Q: The target is a YggL family protein from Cupriavidus, with this sequence: MKGAKRYNCRQRKKLRVGEFQEMGFEFSAELASDALALDRDDLIDSFLDEAVEANALLMGGGINDGVLAGFIISGALRGSVTPEQRQAVEQWLQASSIYENVQVRPLRDAWHGWS

The starting antibody Fv is: VH: EVQLVESGGGLIQPGGSLRLSCAASGLTLFPLKMSWVRQAPGKGLEWVSVILTPRIKNYADSVKGRFTISRDNSKNTLYLQMNSLRAEDTAVYYCARLEGPDDSWGQGTLVTVSS VL: DIQMTQSPSSLSASVGDRVTITCQASQDIKGKLNWYQQKPGKAPKLLIYDVTSLQTGVPSRFSGSGSGTDFTFTISSLQPEDIATYYCQQGQLTSSTFGQGTRLEIK

The predicted pose of the binder on its target:
């Protein structure tokens, strides 16, 4: 075991570790072939309004090469995405006739562990 | 047609600050992943920063703590706030979307840090 | 950070030659490898994305291959207009790294 440095509460909050870990998730969904001609800004706006912001979430990403993809975080400052919120986004995508091959990844740390 | 237009470059002394702007047209920046890339005169390309979500941002080690990426969605404009500038920050700075078939670059704005 | 090591740093070749540039990542980049061309005074131009996919409008003499950490960019028959500097680039979700570049000149 390394000689671990213990962080106090203020340090843990600033670093977003321990009880202050913030969780998010990656996702992707392919546009159906008959949806490729639709306005990508309109599609993104509908997803943002109906699946992301409606569930108190925020995202970064877009539609590229016929694929809607990105990363979703809690809309609450210092908040984590809950399993229920993740499921709601997945269900919205799966119910859509516009999207296929929906992939919603497990919750992961939003701040650390990026490559 | 997508256009990214950088501005705000110029001559500044070491220790100074500048804010670069990237105005986008033909492309709505939110919620897209957007990056800054720089190139020192006669040198190669160096990735500087990315904004992934409204809160999730990342920076090259050489600029961490000094540079801040941000986006104003109402103005469709990406920013790079550069503080504590050093001579080695002298470069052309590009605003870029690094996303495969939707790859887009501005023309660049020159920042010169010199006594 | 993922480091990208590009070889060679410069290359001189004749019109019609086959040109090969290599790029090595310090760890597996999951096929997120792109190739850019840059001419003096211009922004970089994407040629190939995701290892092998040719960008719209890019001539078929340009190609890419590789997997894992080792990648190759090829010009099958060099043309005078291919004088440029070429960069590989890895693109992860929250970071990116460019290779050092290869300056290509015509003999």
């Amino acid at each position: 075991m390394k000689g671990a440095k213990r962080y106090n509460c203020r340090q843990r909050k600033k670093l977003r570790v321990g009880e202050f870990q913030e969780m998010g998730f990656e996702f992707s969904a392919e546009l159906a072939s008959d949806a490729l001609a639709l306005d990508r800004d309109d599609l993104i706006d509908s997803f943002l309004d109906e699946a992301v912001e409606a569930n108190a979430l925020l995202m970064g990403g877009g539609i590229n090469d016929g694929v809607l993809a990105g990363f979703i975080i809690s809309g609450a400052l210092r908040g984590s995405v809950t399993p229920e919120q993740r499921q709601a986004v997945e269900q919205w995508l799966q119910a859509s006739s516009i999207y296929e091959n929906v992939q919603v990844r497990p919750l992961r740390d939003a701040w650390h562990g990026w490559s | 047609e997508v256009q990214l237009v950088e501005s705000g470059g110029g001559l500044i002394q070491p220790g100074g600050s500048l804010r670069l702007s990237c105005a986008a047209s033909g492309l709505t920046l939110f919620p897209l992943k957007m990056s800054w890339v720089r190139q020192a005169p006669g040198k190669g390309l160096e990735w500087v920063s990315v904004i992934l979500t409204p809160r999730i941002k990342n920076y090259a080690d050489s600029v961490k703590g000094r540079f801040t990426i941000s986006r104003d969605n109402s103005k469709n404009t990406l920013y790079l706030q550069m503080n504590s500038l050093r001579a080695e920050d002298t470069a052309v700075y590009y605003c870029a979307r690094l996303e495969g078939p939707d790859d887009s670059w501005g023309q660049g704005t020159l920042v010169t840090v010199s006594s | 950070d993922i480091q990208m090591t590009q070889s060679p740093s410069s290359l001189s070749a004749s019109v019609g030659d086959r040109v090969t540039i290599t790029c090595q990542a310090s760890q597996d980049i999951k096929g997120k490898l792109n190739w850019y061309q840059q001419k003096p005074g211009k922004a970089p131009k994407l040629l190939i994305y995701d290892v092998t996919s040719l960008q719209t409008g890019v001539p078929s003499r340009f190609s890419g291959s590789g997997s894992g950490t080792d990648f190759t960019f090829t010009i099958s028959s060099l043309q005078p207009e291919d004088i440029a500097t070429y960069y590989c680039q890895q693109g992860q979700l929250t970071s990116s790294t460019f290779g050092q570049g290869t300056r290509l000149e015509i003999k």

A: All structures and outcomes here come from computed predictions of the interface, not from measurements.

Q: With residues numbered sequentially along each chain, H: and L: marking the antibody's heavy and light chains and target residues unprefixed, the first design combines H:E99D and H:P101Y in CDR-H3. H:Glu99 has a backbone hydrogen bond to Asn64, and H:Pro101 rests against Asn64 and Asp65. What happens?

A: Predicted affinity decreases sharply, and no reliable binding pose emerges. A bulky tyrosine replacing rigid proline may distort the loop, but the two effects cannot be separated. The starting design remains the template.

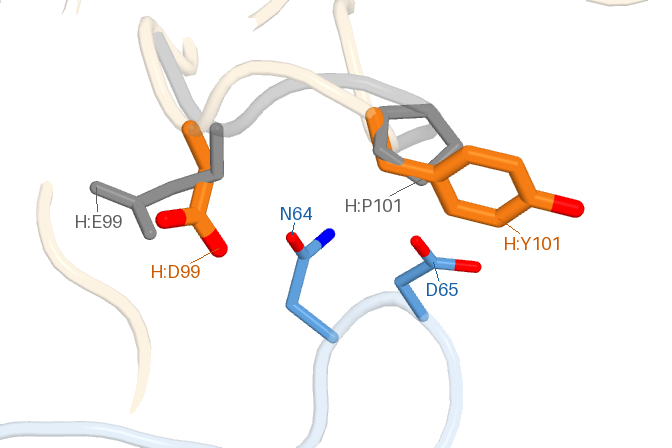
H:E99D and H:P101Y are overlaid on the template's pose near Asn64 and Asp65, with old side chains gray, new ones orange and target residues blue. In every panel, a dashed line is a polar contact in that particular model; a bond that most other predictions lack is treated as absent in the text.

Q: What about H:I56S with H:E99Y? H:Ile56 in CDR-H2 lies against Ile73, Ala110 and Trp111, while H:Glu99 bonds to Asn64.

A: The pair is predicted to be strongly deleterious, leaving the binder's placement uncertain. Small, polar serine probably covers that hydrophobic patch poorly, although the tyrosine could also be responsible.

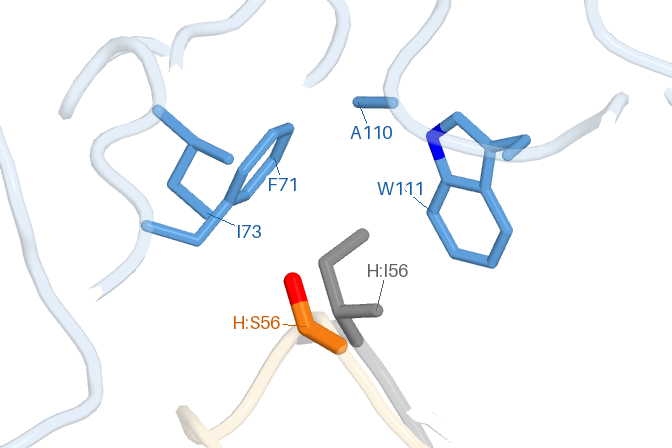
H:I56S is overlaid on the template's pose beside Phe71, Ile73, Ala110 and Trp111.

Q: H:Phe30 in CDR-H1 leans on Leu48. How does H:F30N fare?

A: Predicted binding is stronger, and this design becomes the template. H:Asn30 only grazes Leu48, so the contacts do not explain the gain.

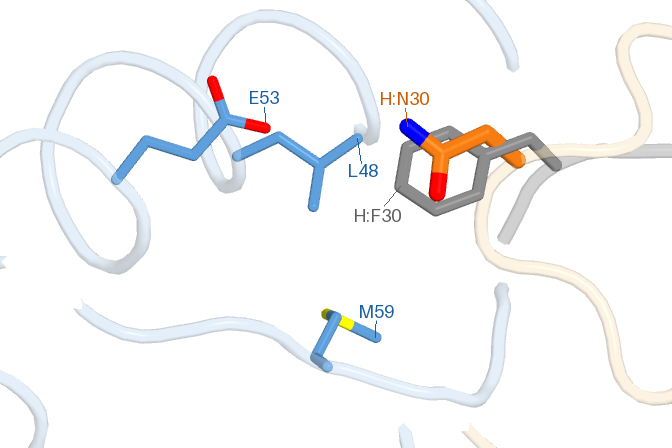
H:F30N is shown with Leu48, Glu53 and Met59.

Q: And H:P101E, where the proline rests against Asp65?

A: It is predicted to destabilize the complex greatly. The binder sits differently, and H:Glu101 finds no lasting contact. This template may depend on the loop shape that proline sets.

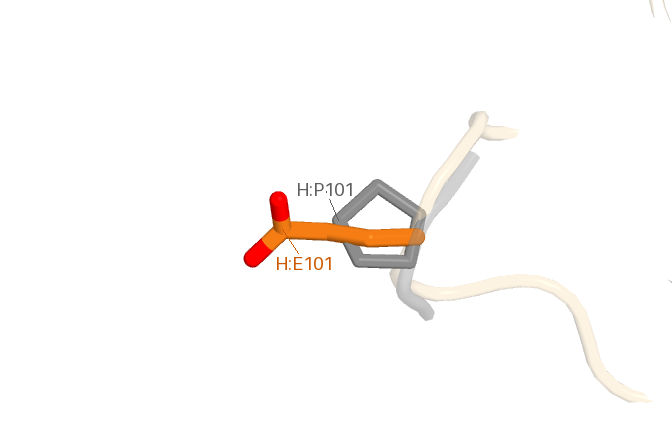
H:P101E is shown with the template overlaid on the new pose.

Q: H:Asp102 in CDR-H3 forms a salt bridge with Arg40 and a hydrogen bond to Asn64. What does H:D102Y do?

A: Predicted binding is much weaker, with no dependable pose. Tyrosine is larger and uncharged, so it probably forfeits the pairing with the positive Arg40.

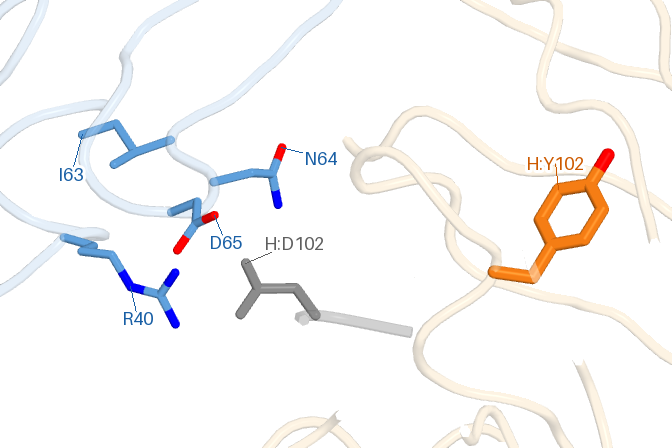
H:D102Y is overlaid on the template's pose near Arg40, Ile63, Asn64 and Asp65.

Q: Suppose H:E99D comes with L:V51T. In this template H:Glu99 only brushes Asn64, and L:Val51 in CDR-L2 has no persistent target contact.

A: The combination is predicted to be neutral, so the template stays. H:Asp99 also brushes Asn64, and L:Thr51 gains no partner. This tolerance points toward H:P101Y as the problem in the first design, though the template differs.

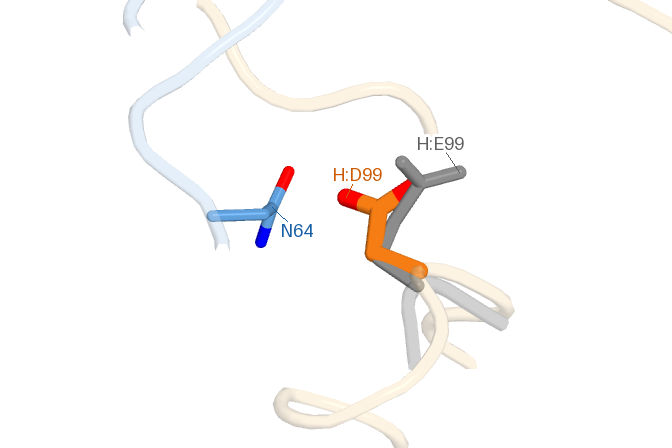
H:E99D is shown beside Asn64.

Q: How about H:D102L, replacing the aspartate that engages Arg40 and Asn64?

A: A large decrease in predicted affinity follows, and the binder cannot be placed with confidence. Leucine's side chain offers neither charge nor hydrogen bonding. Together with the tyrosine result, this suggests that the site needs the carboxylate.

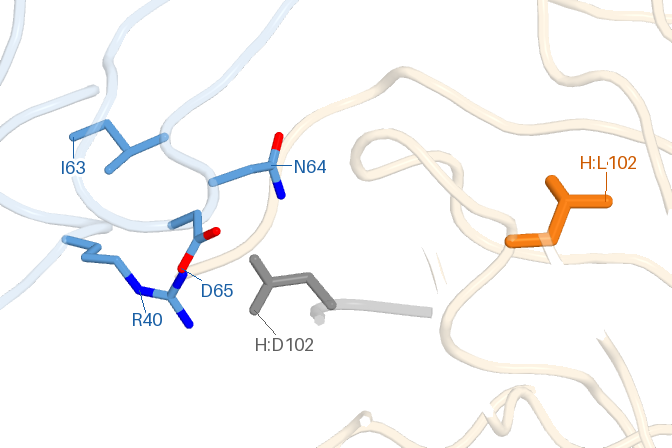
H:D102L is overlaid on the template's pose near Arg40, Ile63, Asn64 and Asp65.

Q: H:Thr53 in CDR-H2 nestles against Met59 and Ile73. What comes of H:T53V?

A: It is predicted to be deleterious. The pose changes, with H:Val53 meeting Phe71, Ala110 and Trp111. Valine nearly matches threonine in shape but has a methyl in place of the hydroxyl, so that polar group may matter even among hydrophobic neighbors.

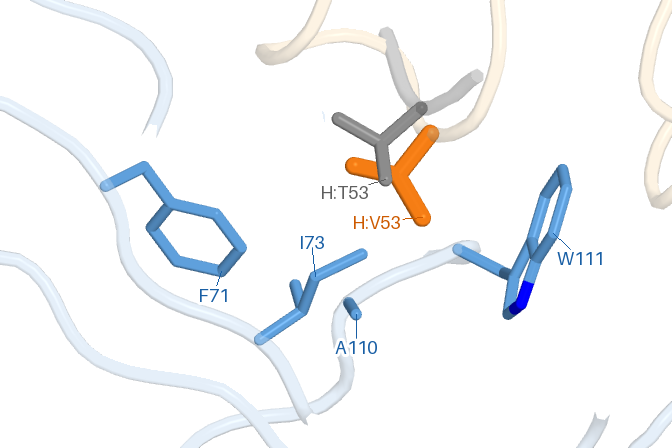
H:T53V is shown with Phe71, Ile73, Ala110 and Trp111, with the template overlaid on the new pose.

Q: What about L:I29V in CDR-L1 with L:G91N in CDR-L3? Neither original residue consistently touches the target.

A: Predicted affinity increases, and both substitutions join H:F30N in the template. Neither new residue engages the target, but the framework residue L:Tyr49 gains a hydrogen bond to Asp65. The benefit may come indirectly from light-chain adjustments, and neither substitution can be credited alone.

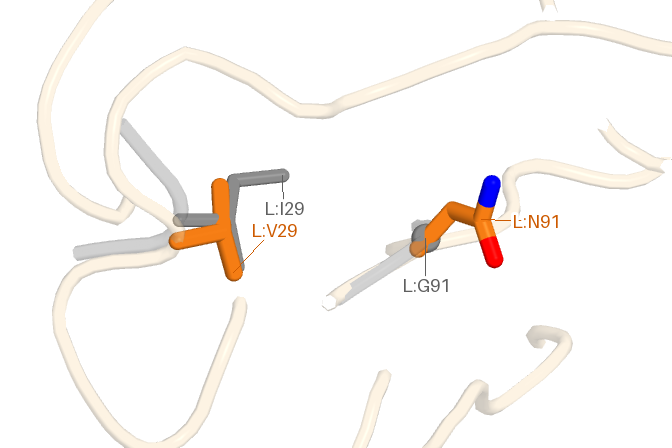
L:I29V and L:G91N are shown in close-up.

Q: H:Leu52 in CDR-H2 contacts Phe71 and Trp114, while L:Tyr49 lies against Asp65 and bonds to it. What do H:L52R and L:Y49E do together?

A: They are predicted to destabilize the complex. In an altered pose, H:Arg52 hydrogen-bonds to the target's Ser97 and Ser96 backbone and touches Ile98, while L:Glu49 has no stable partner. Arginine may suit the aromatic patch poorly, and Asp65 may repel glutamate; either could contribute.

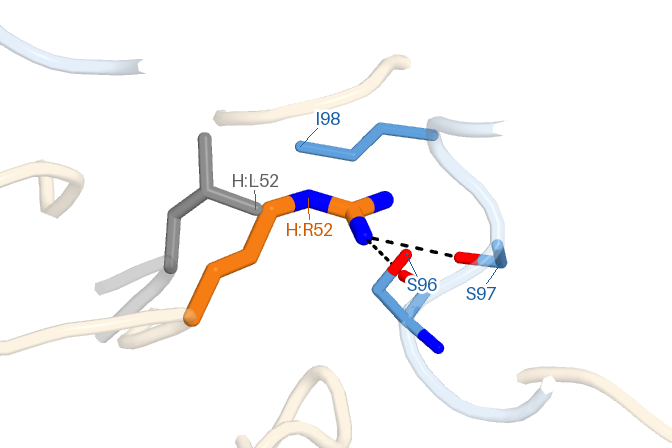
H:L52R is shown with the target's Ser96, Ser97 and Ile98, with the template overlaid on the new pose.

Q: H:Thr28 in CDR-H1 makes only glancing contact with Asp41. What is the effect of H:T28I?

A: Predicted binding is far weaker. H:Ile28 holds no contact, and H:Arg55 loses its hydrogen bond to the Ala76 backbone. Threonine hydrogen-bonds to Asp41 in the starting design, so a small polar residue here may help seat the binder.

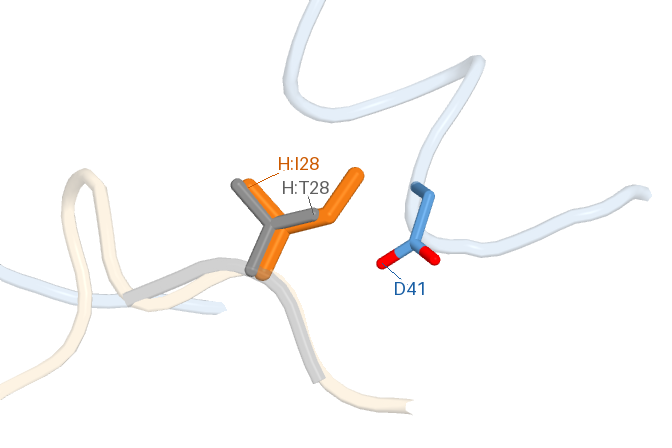
H:T28I is shown beside Asp41.

Q: And L:S53N with L:Q92S? L:Ser53 in CDR-L2 has no regular target partner, and L:Gln92 in CDR-L3 just reaches Ser115.

A: Predicted affinity is essentially unchanged, and the template is kept. Neither new residue maintains a contact, and L:Tyr49 loses its packing against Asp65. Both substituted positions seem peripheral.

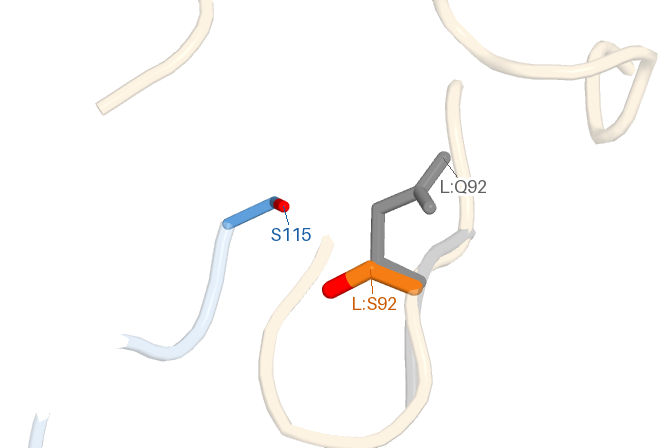
L:Q92S is shown beside the target's Ser115.

Q: In CDR-H2, H:Pro54 touches Leu58. H:Arg55 forms a salt bridge with Glu22, lies along Ile73 and hydrogen-bonds to the backbones of Ser74 and Ala76. What happens with H:P54M and H:R55E?

A: The pair is predicted to be neutral and is not carried forward. The binder docks differently, with H:Met54 against Glu50 and H:Glu55 against Asp42, close to the like charges of Asp42 and Asp49. These contacts do not explain the unchanged outcome, and it does not show that arginine is dispensable in the template's pose.

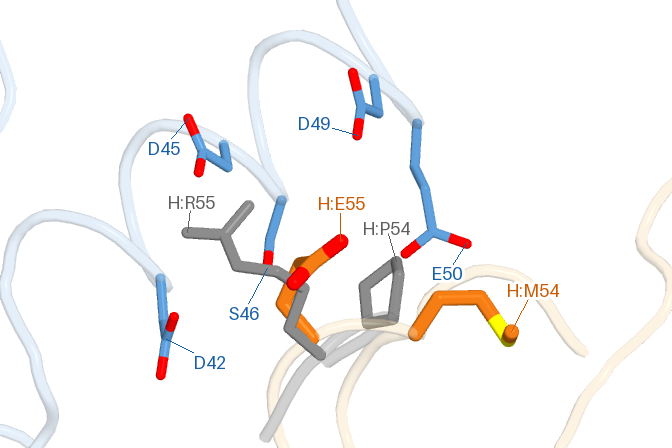
H:P54M and H:R55E are shown near Asp42, Asp49 and Glu50, with the template overlaid on the new pose.

Q: How does H:P101E behave in the current template, where the proline still meets Asp65?

A: Here predicted binding is about as strong as the template's, and the template stays. Again the pose changes and H:Glu101 lacks a lasting contact. The same substitution is strongly deleterious in the predictions without L:I29V and L:G91N, so its cost appears to depend on the surrounding sequence.

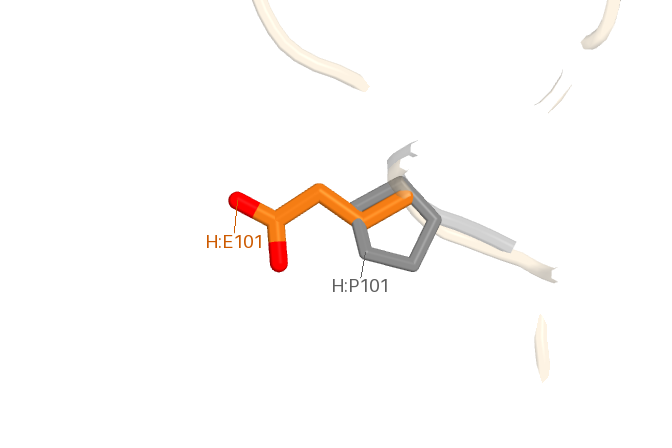
H:P101E is shown with the current template overlaid on the new pose.

Q: And H:T53V in this template, where the threonine still contacts Met59 and Ile73?

A: It is predicted to be strongly deleterious. H:Val53 keeps both partners, but H:Leu52 trades Trp114 for Gly60, H:Ile56 trades Trp111 for Phe71, and L:Ser95 gains a hydrogen bond to the Ser115 backbone. The lost tryptophan packing may be costly. Since valine fares worse in both templates, the hydroxyl plausibly helps organize CDR-H2.

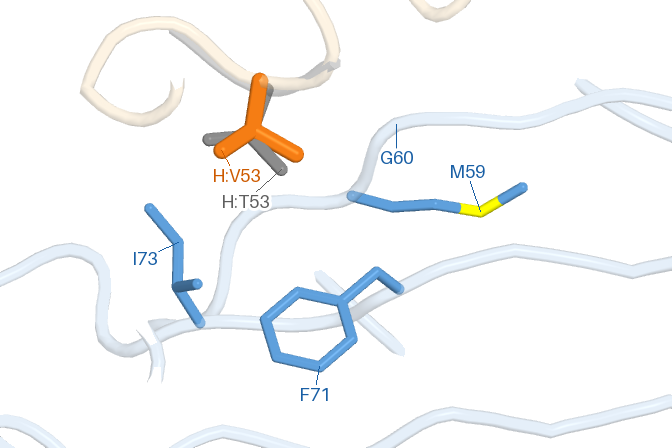
H:T53V is shown with Met59, Gly60, Phe71 and Ile73.

Q: Which design comes out best overall?

A: The one carrying H:F30N, L:I29V and L:G91N. Its predicted binding is much stronger than the starting design's, and its interface is modelled with confidence. Its sequence is: VH: EVQLVESGGGLIQPGGSLRLSCAASGLTLNPLKMSWVRQAPGKGLEWVSVILTPRIKNYADSVKGRFTISRDNSKNTLYLQMNSLRAEDTAVYYCARLEGPDDSWGQGTLVTVSS VL: DIQMTQSPSSLSASVGDRVTITCQASQDVKGKLNWYQQKPGKAPKLLIYDVTSLQTGVPSRFSGSGSGTDFTFTISSLQPEDIATYYCQQNQLTSSTFGQGTRLEIK

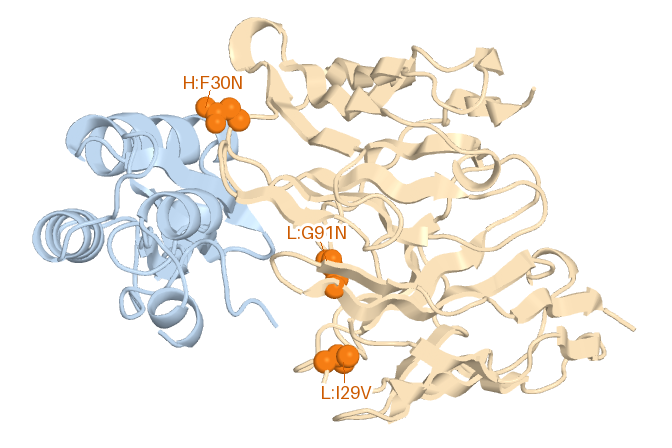
The whole final complex is shown with the target pale blue, the binder pale orange and side chains that differ from the start as orange spheres.

Q: What does this target want from a binder?

A: The predictions favor nonpolar side chains over its hydrophobic surface. H:Pro31 covers Ile44, Leu48 and Met59 and shares a backbone hydrogen bond with Gly61. H:Leu52 and H:Ile56 together cover Phe71, Ile73, Ala110, Trp111 and Trp114, with L:Leu93 and L:Thr94 also against Trp114.

They also favor matched polar partners, most clearly aspartate at H:102 for Arg40 and Asn64. H:Arg55 pairs with Glu22 and L:Tyr49 with Asp65, though neither is tested alone. Threonine is preferred at H:28 and H:53, asparagine over phenylalanine at H:30, and L:Val29 with L:Asn91 as a pair.

The predictions argue against replacing H:Asp102 with a bulky uncharged residue or making either of those threonines purely hydrophobic. Less certainly, they disfavor charge at H:52 or L:49 and a small polar residue at H:56, and proline remains the safest choice at H:101.